Reading a nanobody interface with PilZ, one substitution at a time

The starting design is a 126-residue nanobody set against the pilus assembly protein PilZ from Desulfovibrio, where it lies across a patch made mostly of strands. All structures here are models, and every change in binding is computed rather than measured.

Target sequence: MNSFEFSIGGEESARRAFRAQVPGLEVWVAEHDAAYSVKDVSATGLAVQTQGKPFKEGQSVHLDMMISKRLFISQLPCKVVRVLASGVVAFDFLELDRRQEARLDKLVLEVQKRSIAKKRTGLEED

Starting nanobody, numbered sequentially like the target: EVQLVESGGGLVQAGDSLRLSCTASGRTSSIWSMAWFRQAPGKEREFVSVILLFKGKTDYADSVRGRFSISADSAKNTVYLQMNSLKPEDTAVYYCAVSDNPNWRGSRPLSSYDHWGQGTQVTVSS

Structure prediction before any mutation:
């Protein structure tokens, strides 16, 4: 069996592009003394729901990522790349350290695996 | 729905200490902050102290700073108010309150609090 017949580049690109929806995922922003709900997260960025336009496009910020109000990844360096009229704000991650990247990739991969498994079994919940 | 039960009130002499407790039950996963307010006869309900459960960040009204200390036990869904060096002016009904507002800087106003306990009486005699 020739394992090189698979499109490894395509599968890795799809995996990195996967946008995970994680219940209870929030980010704390020390400069705001506030948290925001994460709408989705990928290997390269995240989007949050905001009110009152607390972010400007081009702004750099560090985010503390929390799952169920427990710290998961500290001080993610991010840049605001889009502020939508709906209050949704999109961030790109800047240079992540090795531990930040590993924890983020693990989270996104685990959600992706669960999404695939739910489709195969039909056990999908709201 | 969240239910709050205060306890620990009573009659004490000036200079004494008391410890109030407030236990939250029900749908507690949305709670960002727990606070104490008080209402003396003929006066409006006023802020005493607040704790951000996620980080343990605290704030106090100036009239109690240095005498009162707020703490939380997340395993018990309980917040405490340690009241030292009590004065007759501290006589009031003390209310526990919770907020699902993720914005720390909005944690002092009464309007930020969604659920309230029934209150516990603290009476400090001279």
């Amino acid at each position: 069996m020739n394992s090189f017949e698979f499109s490894i580049g395509g599968e890795e690109s799809a995996r990195r592009a996967f946008r995970a929806q994680v219940p209870g995922l929030e980010v704390w922003v020390a400069e705001h003394d506030a948290a925001y709900s994460v709408k989705d997260v990928s290997a390269t960025g995240l989007a949050v729901q905001t009110q009152g336009k607390p972010f400007k496009e081009g702004q750099s910020v560090h985010l503390d990522m929390m799952i169920s109000k427990r710290l998961f990844i500290s001080q993610l360096p991010c840049k605001v790349v889009r502020v939508l009229a709906s209050g949704v704000v999109a961030f790109d991650f800047l240079e992540l350290d090795r531990r930040q990247e590993a924890r983020l990739d693990k989270l996104v991969l685990e959600v992706q695996k669960r999404s695939i498994a739910k489709k195969r079994t039909g056990l999908e919940e709201d | 729905e969240v239910q709050l039960v205060e306890s620990g009130g009573g009659l004490v002499q000036a200079g004494d200490s008391l410890r109030l407790s407030c236990t939250a039950s029900g749908r507690t996963s949305s709670i960002w902050s727990m606070a104490w307010f008080r209402q003396a006869p003929g006066k409006e309900r006023e802020f005493v102290s607040v704790i951000l459960l996620f980080k343990g960040k605290t704030d106090y009204a100036d009239s109690v700073r240095g005498r009162f200390s707020i703490s939380a036990d997340s395993a018990k869904n309980t917040v405490y108010l340690q009241m030292n060096s009590l004065k007759p002016e501290d006589t009031a009904v003390y209310y526990c309150a919770v907020s699902d507002n993720p914005n720390w800087r909005g944690s002092r106003p009464l309007s930020s609090y969604d659920h309230w306990g029934q209150g516990t009486q603290v009476t400090v005699s001279s």

In CDR1, W32 rests on target E26, A35, M66 and K69, and S29 makes a backbone hydrogen bond to K69. In CDR2, L52, F54 and K55 gather on target W28. F54 also reaches M66, while K55 and K57 form salt bridges with target D64 and D33, respectively. In CDR3, P102 through R105 run alongside the target's E31 to A35 stretch. Each candidate is built on, and compared with, the best design so far, called the reference.

What happens with W104Y? This CDR3 tryptophan lies against target D33, and their backbones share a hydrogen bond.

Prediction: The substitution is expected to weaken binding. Tyrosine keeps both interactions, so the contacts do not explain the loss, though its smaller ring may cover less surface.

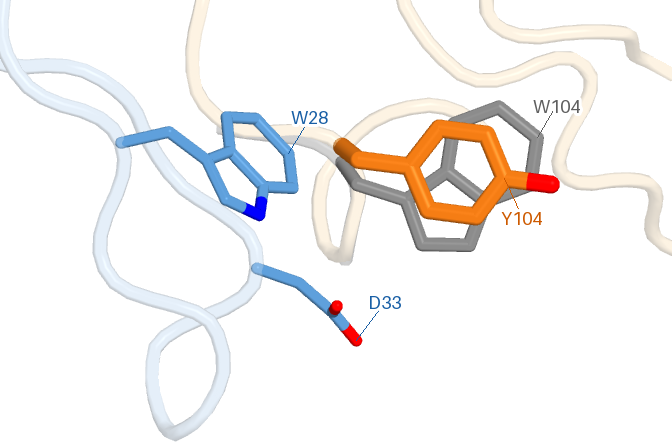
W104Y is shown near target W28 and D33, with the old side chain gray, the new one orange and target residues blue. Only one of the repeated predictions is pictured each time, with dashes for its possible hydrogen bonds; a bond that most other predictions lack is treated as absent in the text.

How does the same exchange fare in CDR1, as W32Y? The tryptophan spans target E26, A35, M66 and K69.

Prediction: Binding is predicted to weaken greatly, and the candidate has no reliable pose. A single ring probably cannot bridge everything that the fused rings reach.

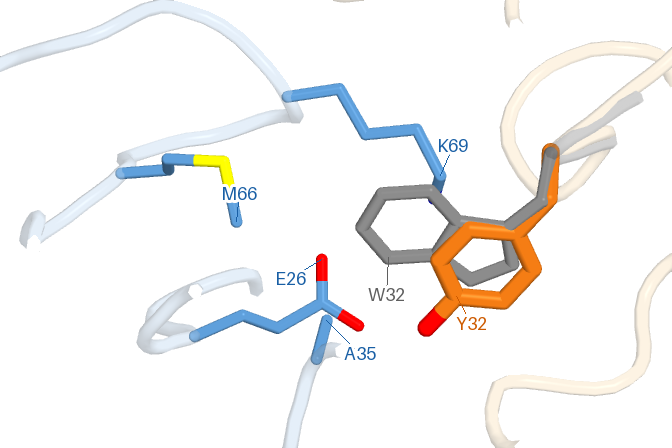
W32Y is laid onto the reference pose, with target E26, A35, M66 and K69.

What about F54I, which trades an aromatic ring for a branched hydrophobic side chain? F54 sits against target W28 and M66.

Prediction: This is modelled to weaken binding sharply, leaving the docking uncertain. Hydrophobicity alone seems insufficient, perhaps because a flat ring fits better against tryptophan and methionine.

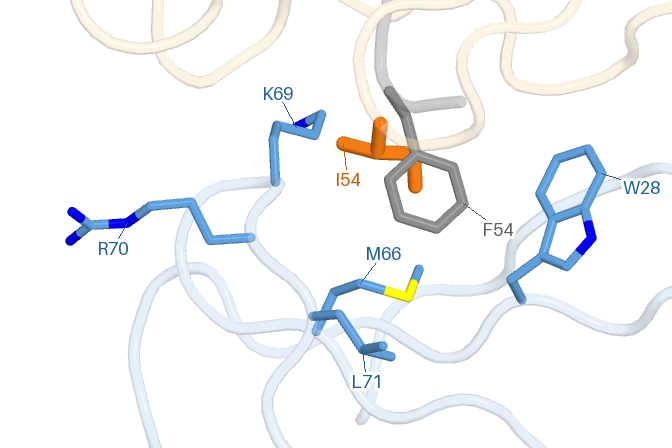
F54I is shown with target W28, M66, K69, R70 and L71.

Next door, what does K55H do? The lysine leans on target W28 and pairs with D64.

Prediction: Much weaker binding is expected, with no dependable placement. Histidine is shorter and mostly neutral, so it plausibly lacks both the reach and the charge of lysine.

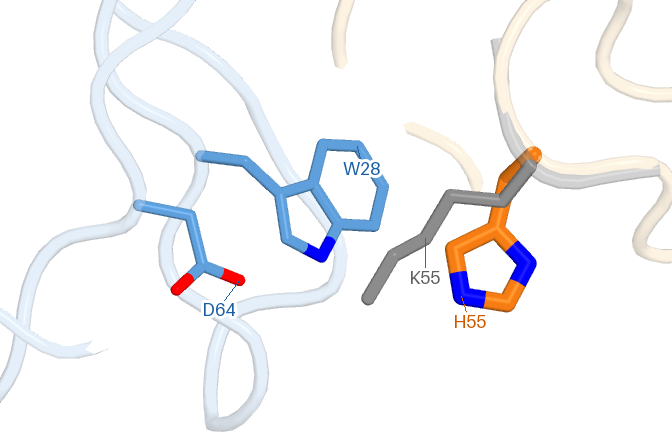
K55H appears beside target W28 and D64.

And K57F? This lysine forms a salt bridge with target D33.

Prediction: The substitution is computed to weaken binding, and its pose is unsettled. A likely cause is that a nonpolar ring offers the carboxylate no partner.

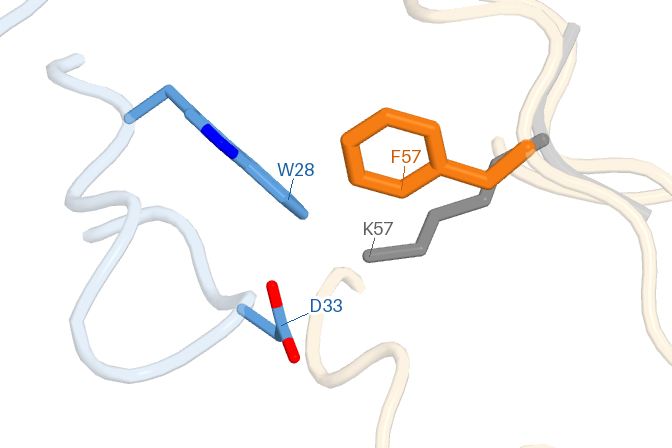
K57F is drawn with target W28 and D33.

What follows from I31R? The CDR1 isoleucine only grazes target K69.

Prediction: Predicted binding weakens steeply, and no trustworthy arrangement emerges. Arginine may be repelled by the positive K69, or it may disturb the loop carrying the nanobody's W32.

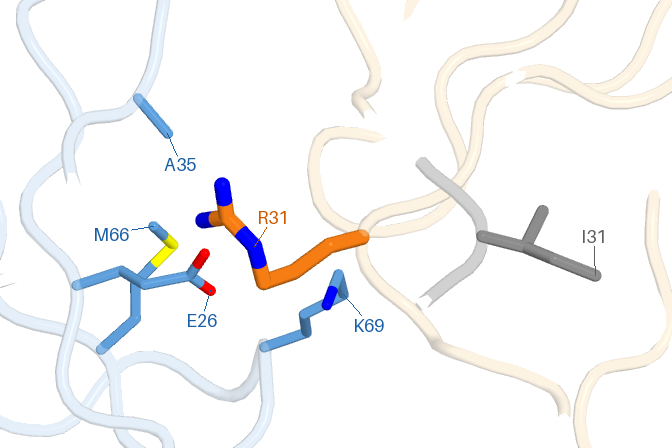
I31R is overlaid on the reference pose, with target E26, A35, M66 and K69.

What if that isoleucine, at the fringe of target K69, becomes aromatic through I31F?

Prediction: The substitution is predicted to strengthen binding, and this candidate becomes the reference. F31 itself still only brushes K69, but the nanobody's W32 now also meets target W28. Meanwhile S29 loses its hydrogen bond to target K69, K55 comes off target W28, and N103 eases away from target A34. The gain may be indirect, arising from how the loop seats W32.

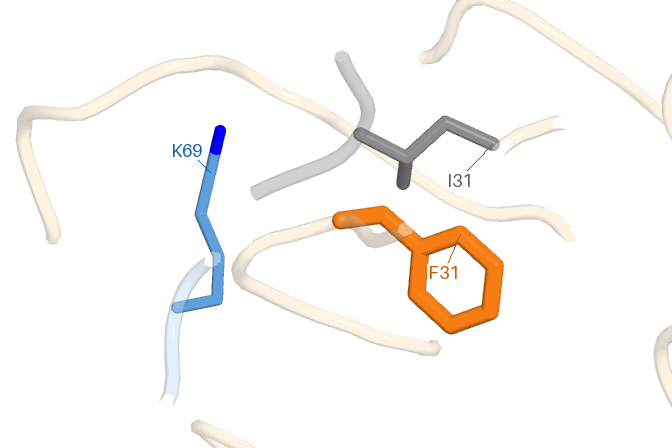
I31F is shown next to target K69.

How does N103L fare? In the reference, this CDR3 asparagine makes only glancing contact with target D33 and A34.

Prediction: A large weakening of binding is computed, without a credible pose. Such light contacts do not account for it, although asparagine may support a loop shape that leucine cannot.

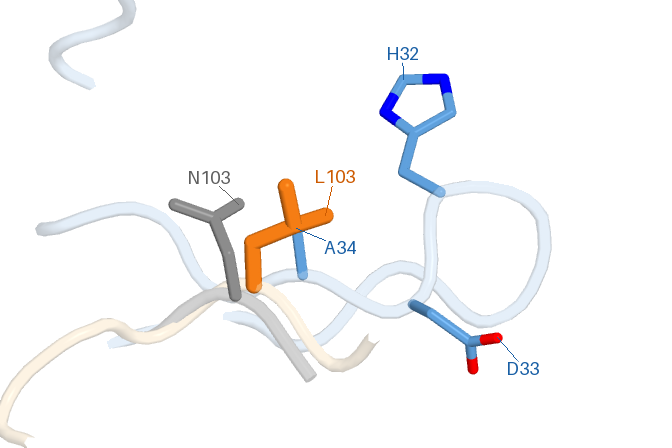
N103L appears with target H32, D33 and A34.

One position earlier, what about P102V? The proline nestles against target A35, and the two are hydrogen bonded backbone to backbone.

Prediction: Valine is expected to weaken binding markedly, and the model cannot place the nanobody with confidence. Proline's ring restricts the backbone, which probably holds CDR3 in position to pair with the target strand.

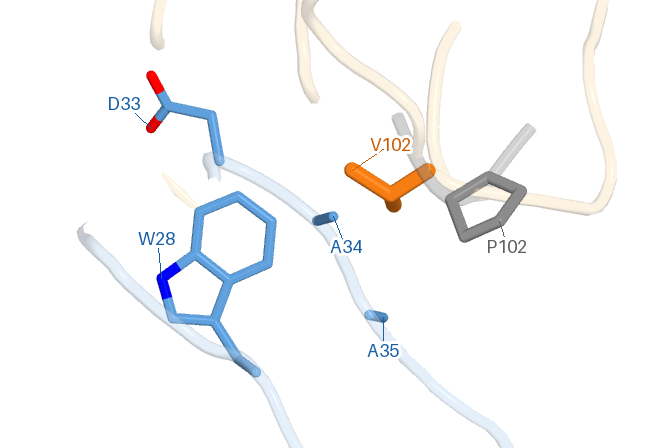
P102V is drawn with target W28, D33, A34 and A35.

What does proline do in CDR1, as F31P? The phenylalanine is just within reach of target K69.

Prediction: Modelled binding weakens severely. P31 grazes K69 too, and the nanobody's S30 gains a backbone hydrogen bond to it, but W32 loses target M66 and R105 loses its salt bridge to target D33. Proline may bend the loop enough to shift the wider interface.

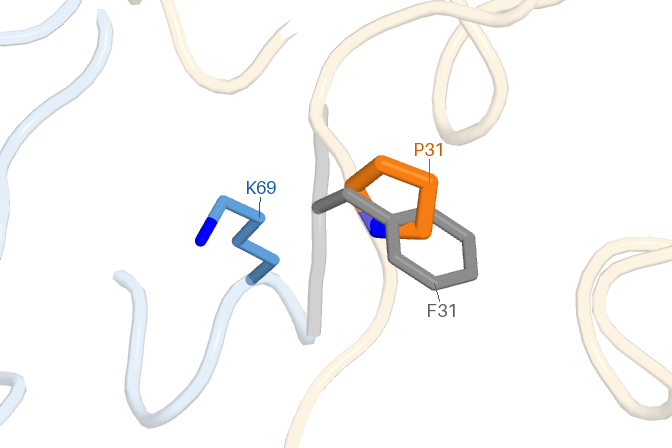
F31P is shown beside target K69.

What comes of F54A, which leaves a methyl group where the ring meets target W28 and M66?

Prediction: The candidate is predicted to bind far more weakly and has no convincing pose. Alanine presumably leaves this hydrophobic patch uncovered.

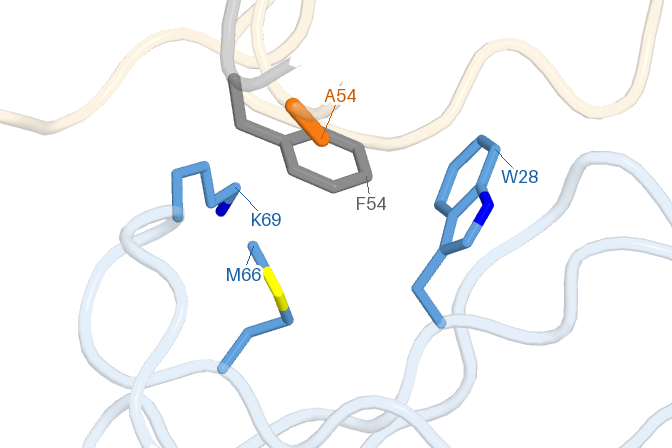
F54A is laid onto the reference pose, with target W28, M66 and K69.

And F54W, which enlarges that same ring on target W28 and M66?

Prediction: Tryptophan is computed to strengthen binding, so the reference now carries I31F/F54W. W54 keeps both contacts and adds target D64 and L71. Together with the isoleucine and alanine results, this suggests that the patch rewards a broad aromatic face.

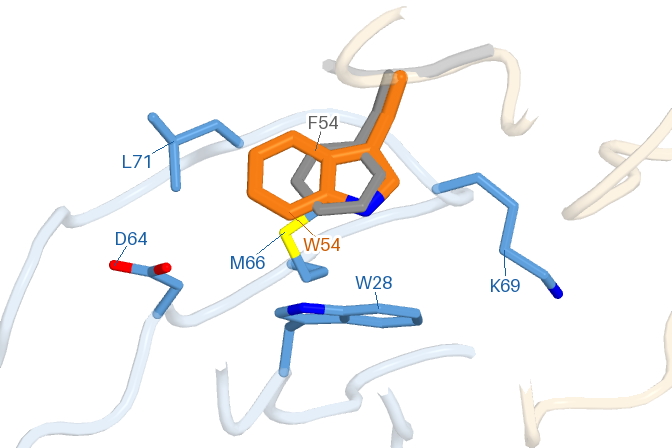
F54W appears among target W28, D64, M66, K69 and L71.

What is the effect of S30Q? The CDR1 serine has only marginal contact with target K69.

Prediction: Expected binding is essentially unchanged, and the reference keeps serine. Q30 makes a backbone hydrogen bond to K69, but such a bond at the rim may do little more than replace one to water.

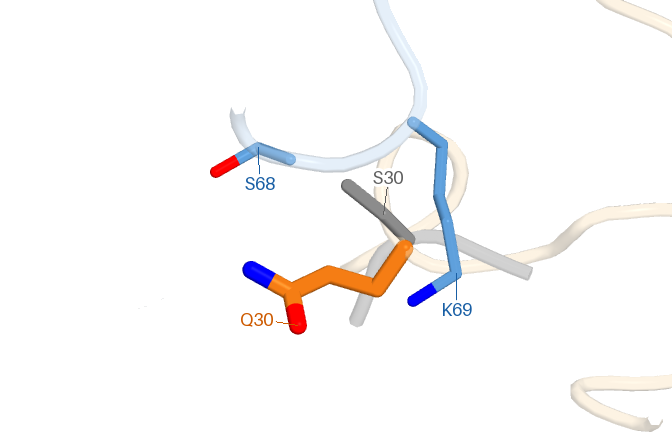
S30Q is drawn with target S68 and K69.

How does W32Q turn out? In this reference, the tryptophan touches target E26, W28, A35, M66 and K69.

Prediction: The change is predicted to weaken binding greatly, with the pose left in doubt. Glutamine can hydrogen bond, but probably cannot replace so much nonpolar surface.

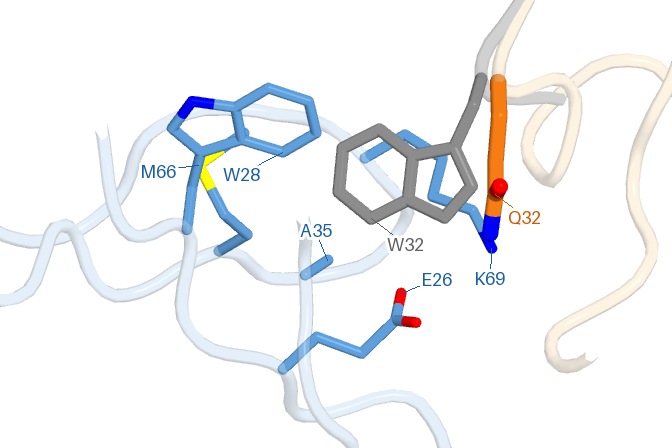
W32Q is superimposed on the reference pose, with target E26, W28, A35, M66 and K69.

What about W32E, which puts a negative charge among those same target residues, E26 and K69 included?

Prediction: Again, far weaker binding is computed, and no secure pose is found. Glutamate could pair with K69, but it could also repel E26. Since tyrosine and glutamine fare badly too, losing the large ring system is the likeliest shared cause.

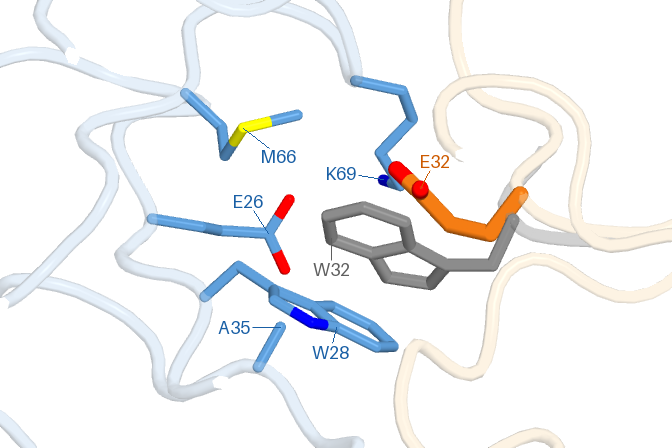
W32E is placed on the reference pose, with target E26, W28, A35, M66 and K69.

What happens with R105K? The CDR3 arginine forms a salt bridge with target D33.

Prediction: Modelled binding stays about level, and arginine is retained. K105 only skims target H32 and D33, so the specific bridge seems dispensable. A nearby positive charge may be enough, though no neutral residue is tried.

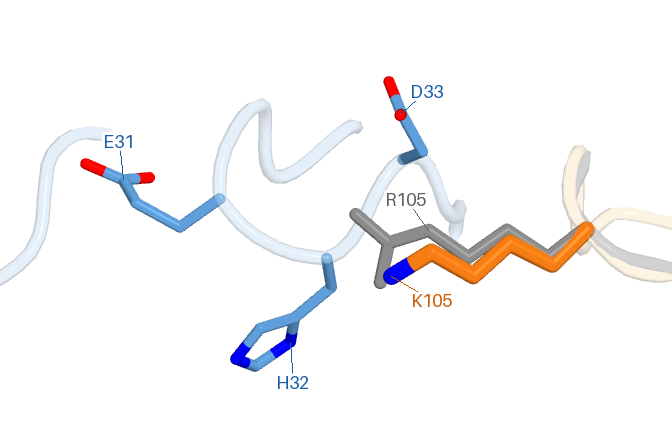
R105K is shown with target E31, H32 and D33.

What does W54I do? The tryptophan covers target W28, D64, M66 and L71.

Prediction: Isoleucine is expected to weaken binding substantially. Of those contacts it keeps only M66, while adding target K69. The nanobody's K55 regains target W28 and its salt bridge to D64, but W32 slips off M66. Those gains apparently cannot make up for the missing aromatic surface.

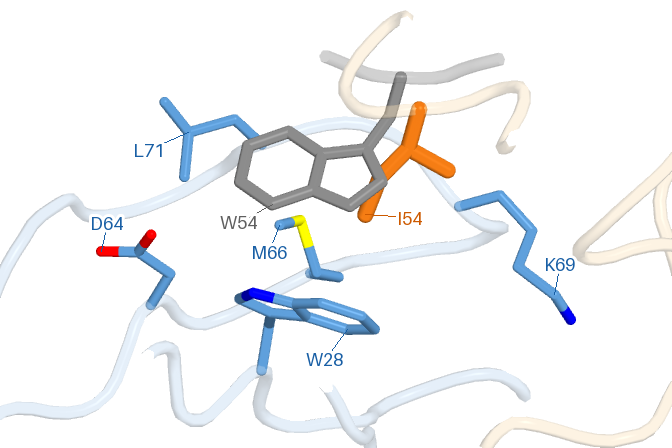
W54I appears with target W28, D64, M66, K69 and L71.

The best design overall is I31F/F54W, which is predicted to bind far more strongly than the start. Its modelled interface is moderately confident and also includes a salt bridge from the nanobody's D100 to target K69.

Final sequence: EVQLVESGGGLVQAGDSLRLSCTASGRTSSFWSMAWFRQAPGKEREFVSVILLWKGKTDYADSVRGRFSISADSAKNTVYLQMNSLKPEDTAVYYCAVSDNPNWRGSRPLSSYDHWGQGTQVTVSS

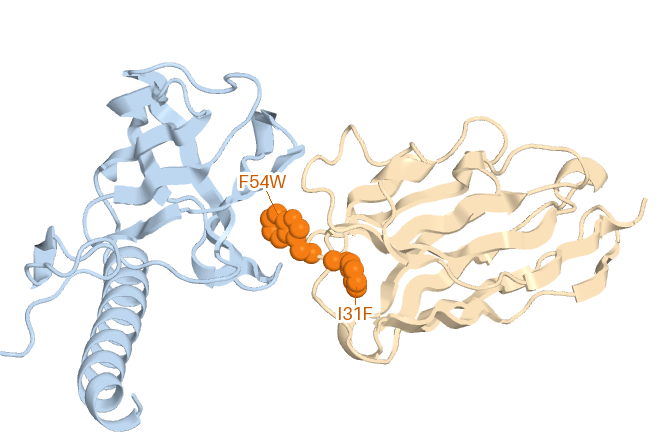
The final complex has the target in pale blue, the nanobody in pale orange and the side chains that differ from the start as orange spheres.

What does this target want from a binder? The predictions favor tryptophans at nanobody positions 32 and 54, covering target W28 and M66 alongside L52. They favor phenylalanine at 31, despite its slight contact, and a CDR3 that keeps P102, N103 and W104, pairing its backbone with target D33 and A35. Lysine is preferred over phenylalanine at 57, facing target D33, and over histidine at 55, although the K55 salt bridge is not present in every model. Position 105 accepts arginine or lysine, and position 30 serine or glutamine. The predictions argue against smaller side chains at 32, 54 or 104, arginine or proline at 31, and valine at 102 or leucine at 103.